The starting design was a 126-residue nanobody (VHH) directed against acylphosphatase from Enterococcus dongliensis. All structures and changes in binding described here came from computational prediction, and none was measured in the laboratory.

Target sequence: MKMHFNITGRVQGVGFRYTTYQLAVEIGVTGTVKNEADGSVTIEAVGTSEQIEQFLTRLKNPQNPFAKVKHIEQYEDPTIKDFDKFSVVY

Starting nanobody sequence: QVQLQESGGGLVAAGGSLRLSCAASGNLSSINVVGWYRQAPGKERELVASILRSGRTDYADSVKGRFTISRDNAKNTVYLAMASLKPEDTAVYYCAALEIYLPGRDPESGTMTFYWGQGTQVTVSS

Predicted structure:
Amino acid sequence: MKMHFNITGRVQGVGFRYTTYQLAVEIGVTGTVKNEADGSVTIEAVGTSEQIEQFLTRLKNPQNPFAKVKHIEQYEDPTIKDFDKFSVVY
Amino acid sequence: QVQLQESGGGLVAAGGSLRLSCAASGNLSSINVVGWYRQAPGKERELVASILRSGRTDYADSVKGRFTISRDNAKNTVYLAMASLKPEDTAVYYCAALEIYLPGRDPESGTMTFYWGQGTQVTVSS
Repeated sequence: MKMHFNITGRVQGVGFRYTTYQLAVEIGVTGTVKNEADGSVTIEAVGTSEQIEQFLTRLKNPQNPFAKVKHIEQYEDPTIKDFDKFSVVY
Repeated sequence: QVQLQESGGGLVAAGGSLRLSCAASGNLSSINVVGWYRQAPGKERELVASILRSGRTDYADSVKGRFTISRDNAKNTVYLAMASLKPEDTAVYYCAALEIYLPGRDPESGTMTFYWGQGTQVTVSS
């Protein structure tokens, strides 16, 4: 399953990409996370339907009290390449 | 390690003003986020205001236009200027900070540390 996520909220400068990376490694999701110029965060995620569902549920509820997810735009995108790891894009 | 100490709380009449200070024992310029939380009796702790290393600020809707967060790196201190205070602003106010360390921009080697102050009471009388 290959998913595109765009996340808006208090998600830049607060360690959100770092915690997203740790979560992806813990679950076994591969892909990327990137800050966008508009203040949002974009994620490309590859995994099983179960892994993606678990990943999304935990993304919505960051334990970091400075981070807040306000909205997630999501869609399946078959054009996402396969990844061998999860990476933070700078 | 960073230690945070709040001051400036007290009793104030509705419509009044206070300025809270958060003095740090470490270098605030290396801290990614500093913010103020508050906890009223019987309520959960809520983020009131935050300031990023970049200087970008964010506020709870309930305090927008009345509160201002600022940082003085030379004094190693963050301030919360509170104006037009209301009885519902009564709470213990906590300074909090988030430090993120990413050696070589490597998230596998990174650490994230959260610091809390002891709190200062703000009481707004009607």

Residues are numbered sequentially along each chain, without an antibody numbering scheme. The nanobody gathered V33 of CDR1, framework Y37 and L47, S50 of CDR2, and A96, L98 and F114 of CDR3 around the target's P65–F66 loop. In CDR2, L52 lay against target G13 and D58 formed a salt bridge with target R10. The rest of CDR3 extended over the target helix bearing Y18, T19 and Y21 to reach V88 and Y90.

At each step, mutations were made in the best design so far, termed the template, and judged against it.

## Step 1: A96L

With A96L, predicted binding improved. The alanine in CDR3 had met only target F66, whereas leucine reached P65 as well, although nanobody Y37 lost its contact with F66. The longer aliphatic side chain probably covered this nonpolar loop more fully. The mutation entered the template.

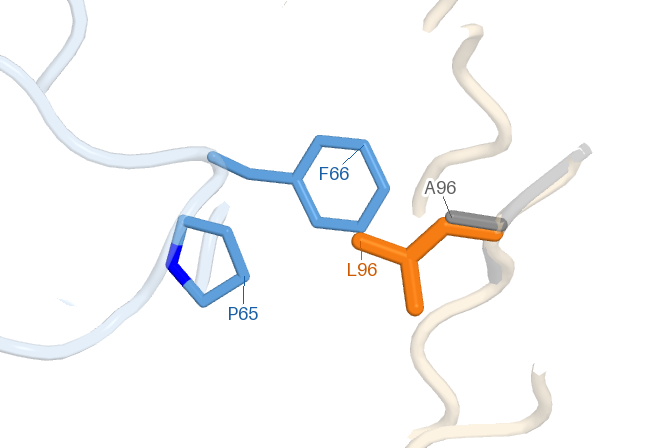
A96L beside target P65 and F66, with the old side chain in gray, the new one in orange and target residues in blue. These views use one predicted model apiece and draw its polar contacts as dashes; the text follows the consensus of the predictions, so the two can differ.

## Step 2: L52E

L52E weakened predicted binding and was discarded. Leucine had rested against target G13, while glutamate only grazed Q12. Glycine offers no side chain to pair with a carboxylate, so the mutation probably gave up a close contact without compensation.

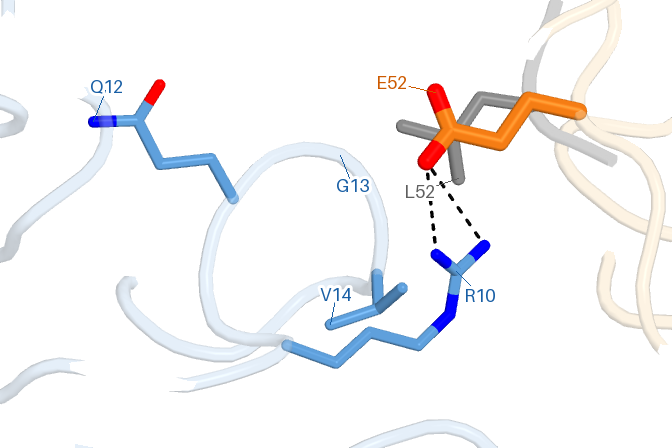
L52E with target R10, Q12, G13 and V14.

## Step 3: I100L

Relative to the template, the computed outcome for I100L was a gain. This CDR3 position exchanged its contact with target G15 for one with Y18. Moving the branch point away from the backbone may have let an equally hydrophobic side chain reach the broader surface of the tyrosine ring. L100 was carried forward.

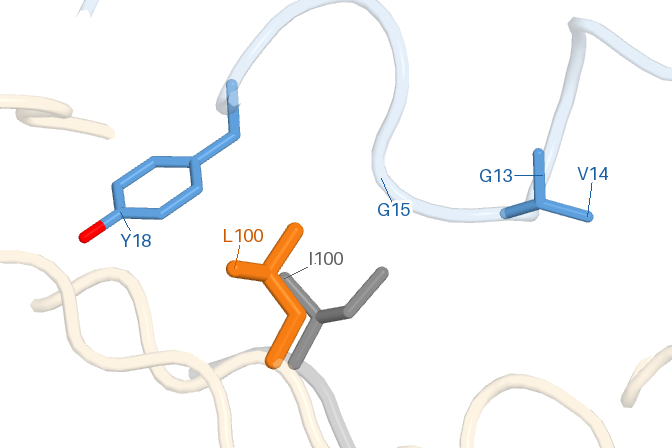
I100L with target G13, V14, G15 and Y18.

## Step 4: V33Y

For V33Y, predicted binding became far worse. Valine had sat against target F66, and with tyrosine the nanobody could no longer be placed reliably on the target. A bulky ring may not fit among the residues surrounding F66, but there were no dependable contacts to confirm this. V33 was retained.

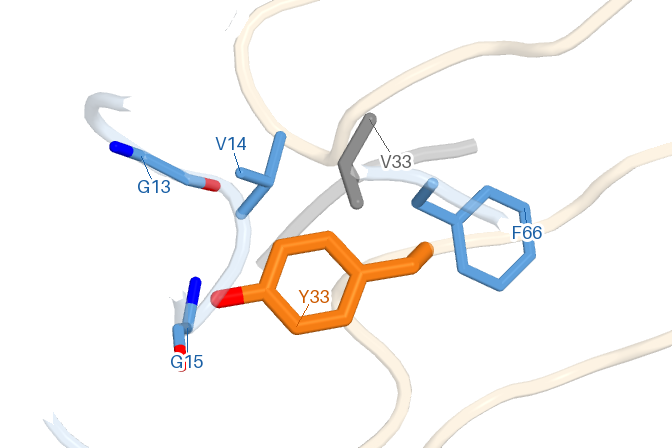
V33Y with target G13, V14, G15 and F66.

## Step 5: L96A+R105G

L96A+R105G reduced the expected binding, and the template stood. Alanine again reached F66 but not P65, and glycine kept little of the arginine's contact with target Y90. Elsewhere, nanobody W116 met P65 and S50 left F66. Undoing the first step could account for the loss, leaving the effect of R105G unresolved.

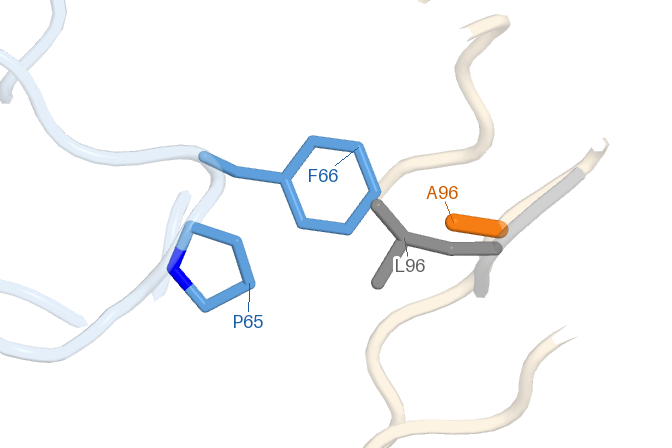
L96A with target P65 and F66.

## Step 6: R105Y

The modelled result for R105Y was essentially no change. Tyrosine lay against target Y90 much as arginine had, suggesting that this CDR3 contact did not depend on a positive charge. The template kept R105.

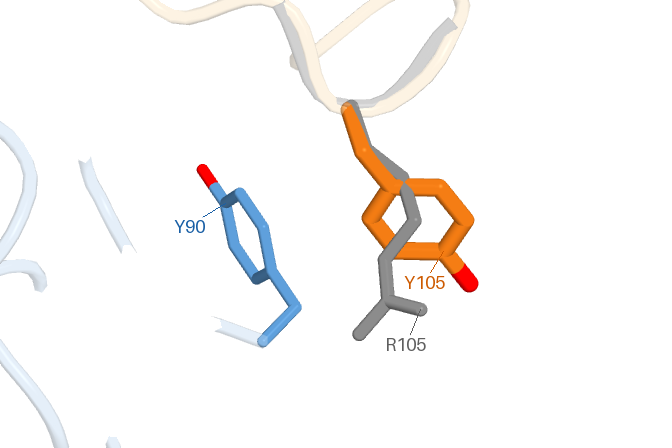
R105Y with target Y90.

## Step 7: P107W

With P107W, predicted binding stayed about where it was. Tryptophan preserved the proline's contacts with target Y18, Y21 and V88, reached R17 and formed a hydrogen bond to Y90. However, nanobody L98, L102 and M112 lost contact with V14, Y18 and T19, respectively. The large ring seemed to gain locally what it cost its neighbours, and it was not adopted.

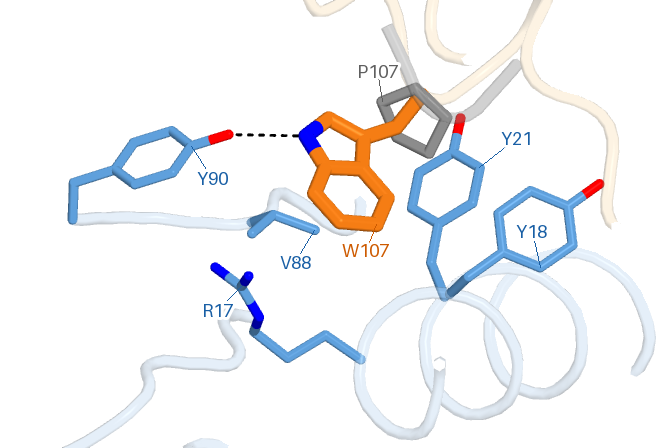
P107W with target R17, Y18, Y21, V88 and Y90.

## Step 8: L52P+L100F

L52P+L100F lowered predicted binding and was set aside. Proline made no consistent contact in place of leucine's with target G13, and phenylalanine lay along G13, V14 and G15 instead of Y18. Nanobody L102 gained R17, V88 and a backbone hydrogen bond to Y90, while R105 left Y90 and P107 left Y18. CDR3 appeared to have settled less favourably, although neither mutation could be blamed individually.

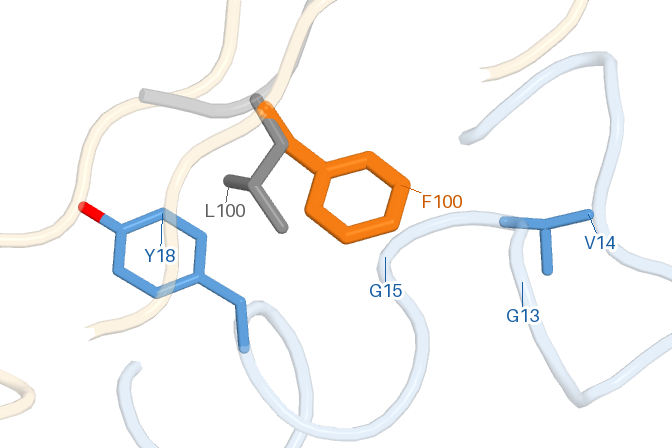
L100F with target G13, V14, G15 and Y18.

## Step 9: L102F

Against the template, L102F was a computed loss. Phenylalanine still met target Y18, but nanobody L100 and P107 both lost that residue, with L100 returning to G15. M112 also shifted from G15 to N64. The larger ring may have crowded the other CDR3 side chains sharing Y18, and L102 was kept.

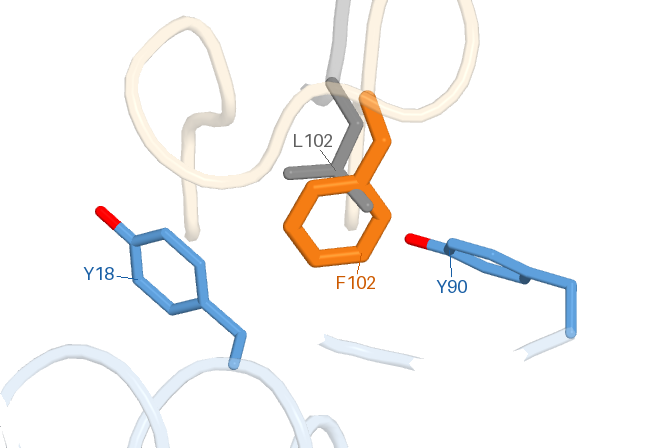
L102F with target Y18 and Y90.

## Step 10: L52M+P107S

Predicted binding fell sharply with L52M+P107S, which was rejected. Methionine maintained the contact with target G13, but serine held only Y21, giving up Y18 and V88. Nanobody E108 gained Y21 and W116 gained P65, while M112 lost G15. A small polar residue at 107 plausibly left a hydrophobic patch uncovered, though the two mutations were not separated.

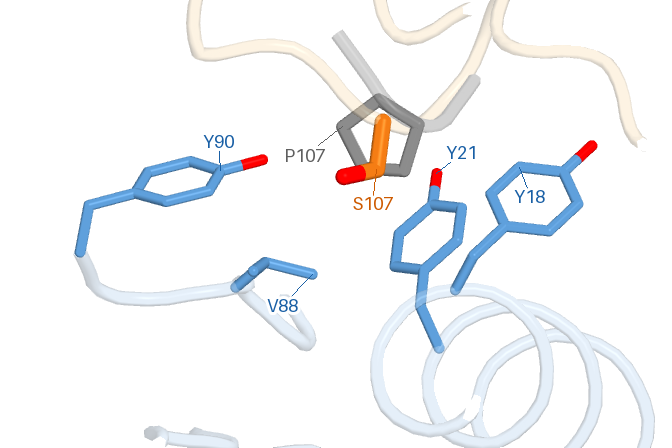
P107S with target Y18, Y21, V88 and Y90.

## Step 11: L102V+P107R

L102V+P107R greatly weakened modelled binding and was not retained. Valine had no lasting contact with the target, and arginine merely brushed Y18 and Y21, without reaching V88. Valine was probably too short and a charged side chain ill suited to this patch, but their shares of the loss were unknown.

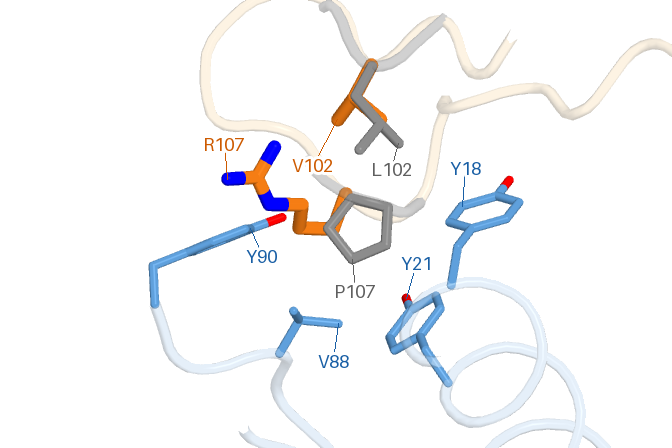
L102V+P107R with target Y18, Y21, V88 and Y90.

## Step 12: N32E+F114V

The predicted outcome for N32E+F114V was a gain, and both mutations entered the template. Position 32 in CDR1 remained at the fringe of target G13. In CDR3, phenylalanine had contacted N64, P65 and F66, whereas valine met only P65. Nanobody V33 gained V14, M112 gained N64 and W116 gained P65, while L98 lost V14 and M112 lost G15. The smaller residue may have let its neighbours settle closer, but neither mutation was tested alone.

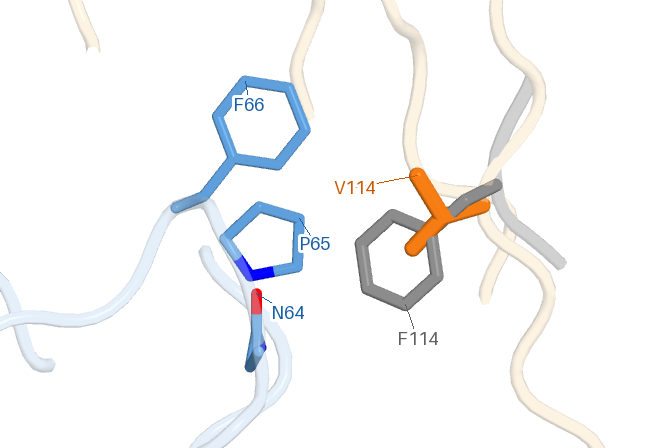
F114V with target N64, P65 and F66.

## Step 13: E32F

With E32F, expected binding worsened, so E32 stayed. Both side chains only skimmed target G13, and the contact with V14 passed from nanobody V33 to L98. These small changes did not clearly explain the loss, although a largely exposed position may suit a polar residue better.

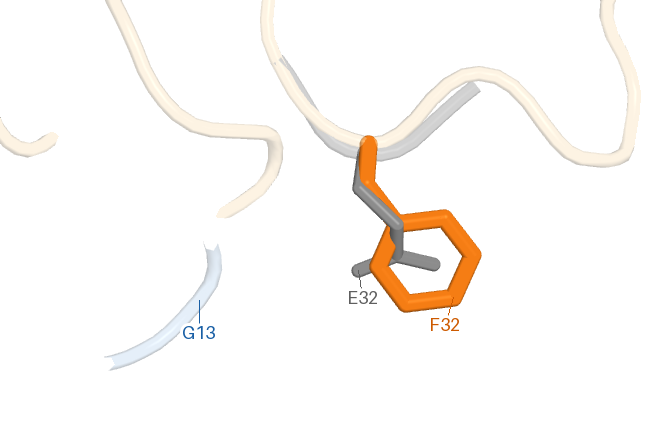
E32F with target G13.

## Step 14: L102Y+M112L

L102Y+M112L severely weakened predicted binding and was discarded. Tyrosine found no stable partner, and leucine at 112 kept target Y18 but lacked methionine's reach to T19 and N64. Nanobody V33, R105 and P107 lost V14, Y90 and Y18, respectively. E108 gained Y21 and a salt bridge with target K85, which evidently did not offset the combined disruption.

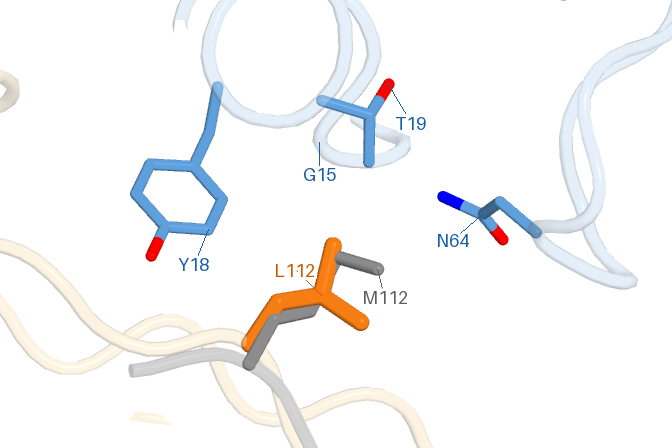
M112L with target G15, Y18, T19 and N64.

## Step 15: A97V

Compared with the template, A97V was computed to be about neutral. Alanine and valine alike made only glancing contact with target F66, so the added bulk in CDR3 probably contributed little to the interface. A97 remained.

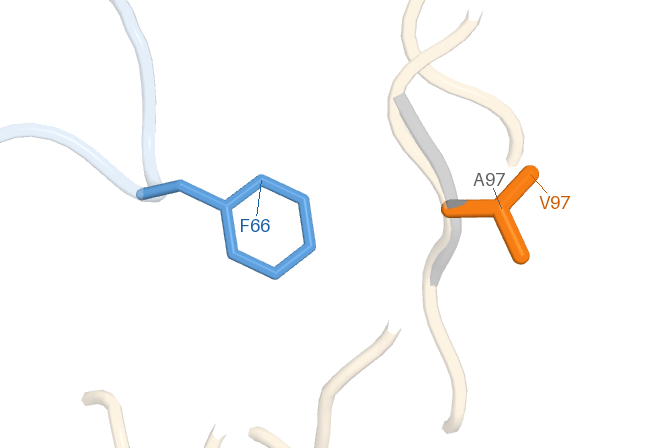
A97V with target F66.

## Step 16: E108Y

For E108Y, predicted binding declined. Glutamate had scarcely reached target Y21, while tyrosine lay against both Y21 and V25, and V14 again passed from nanobody V33 to L98. The added contact in CDR3 thus brought no benefit, for reasons the contacts did not reveal. E108 was retained.

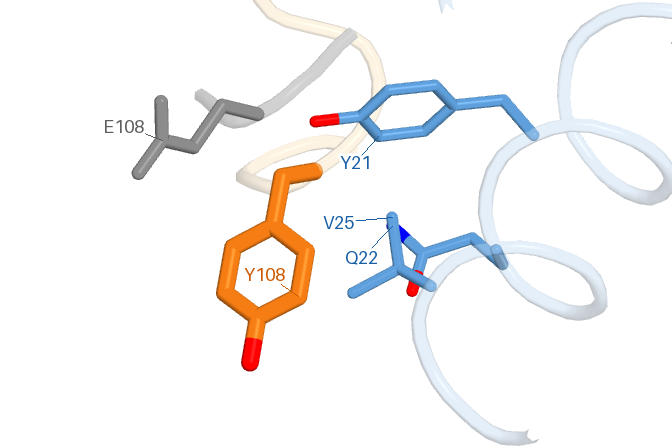
E108Y with target Y21, Q22 and V25.

## Step 17: L96Q+L100S

L96Q+L100S caused a large drop in modelled binding and was rejected. The leucines had covered target P65 and F66 and target Y18, respectively, and without them no reliable binding geometry emerged. Polar substitutions at two hydrophobic sites probably undermined the interface, though either might have been chiefly responsible.

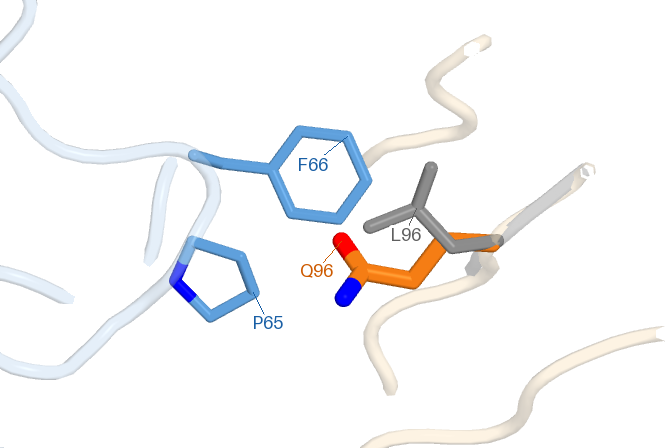
L96Q with target P65 and F66, shown with the variant superimposed on the earlier design's pose.

## Step 18: T111I

The predicted outcome for T111I was little or no change. Isoleucine, like threonine, stayed at the margin of target Y18, and nanobody M112 lost its contact with N64. Extra hydrophobicity seemed to offer little at this peripheral CDR3 position, and T111 was kept.

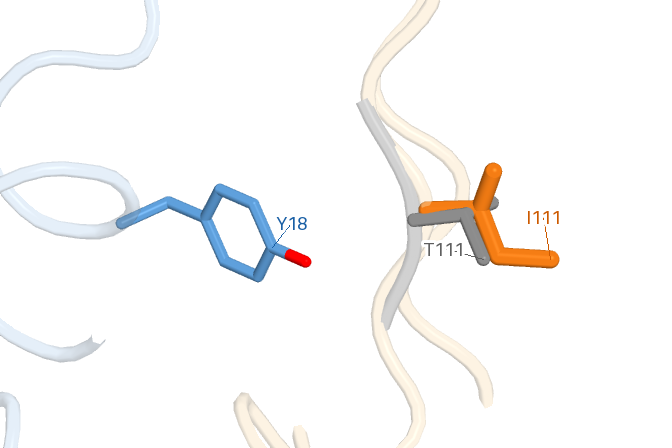
T111I with target Y18.

## The final design and the target's preferences

The best design was the template established at step 12, carrying N32E+A96L+I100L+F114V. Its predicted binding was far better than that of the starting nanobody, and its interface was modelled with confidence.

Final nanobody sequence: QVQLQESGGGLVAAGGSLRLSCAASGNLSSIEVVGWYRQAPGKERELVASILRSGRTDYADSVKGRFTISRDNAKNTVYLAMASLKPEDTAVYYCLALELYLPGRDPESGTMTVYWGQGTQVTVSS

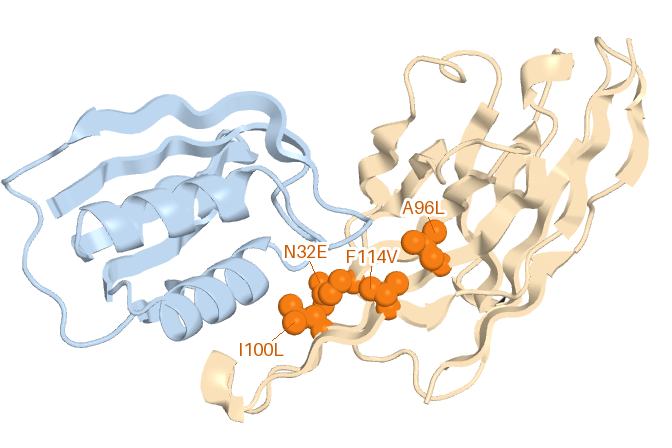
The final complex, with the target in pale blue, the nanobody in pale orange and side chains that differ from the start as orange spheres.

The predictions favoured close, mainly hydrophobic coverage of two target regions. At the P65–F66 loop, they preferred leucine to alanine at nanobody position 96 and valine to tyrosine at 33, supported by Y37, L47, S50, L98 and W116. V114 was favoured together with E32. Around target Y18, they favoured leucines at 100 and 102, with M112 spanning Y18, T19 and N64. Position 107 appeared to need a nonpolar ring over Y18, Y21 and V88, with proline and tryptophan performing similarly.

At the edges, leucine was preferred to glutamate at 52, against target G13, and either arginine or tyrosine at 105 served against Y90. The D58 salt bridge to target R10 and the backbone hydrogen bonds from Y37 to P65 and G110 to Y18 were present in both the starting and final designs, but were never tested directly.

The predictions argued against the aromatic residues tried at 32, 33, 102 and 108 and, on the weaker evidence of paired mutations, against polar residues at 96, 100 and 107. Overall, they favoured side chains that fitted the two hydrophobic regions without displacing their neighbours.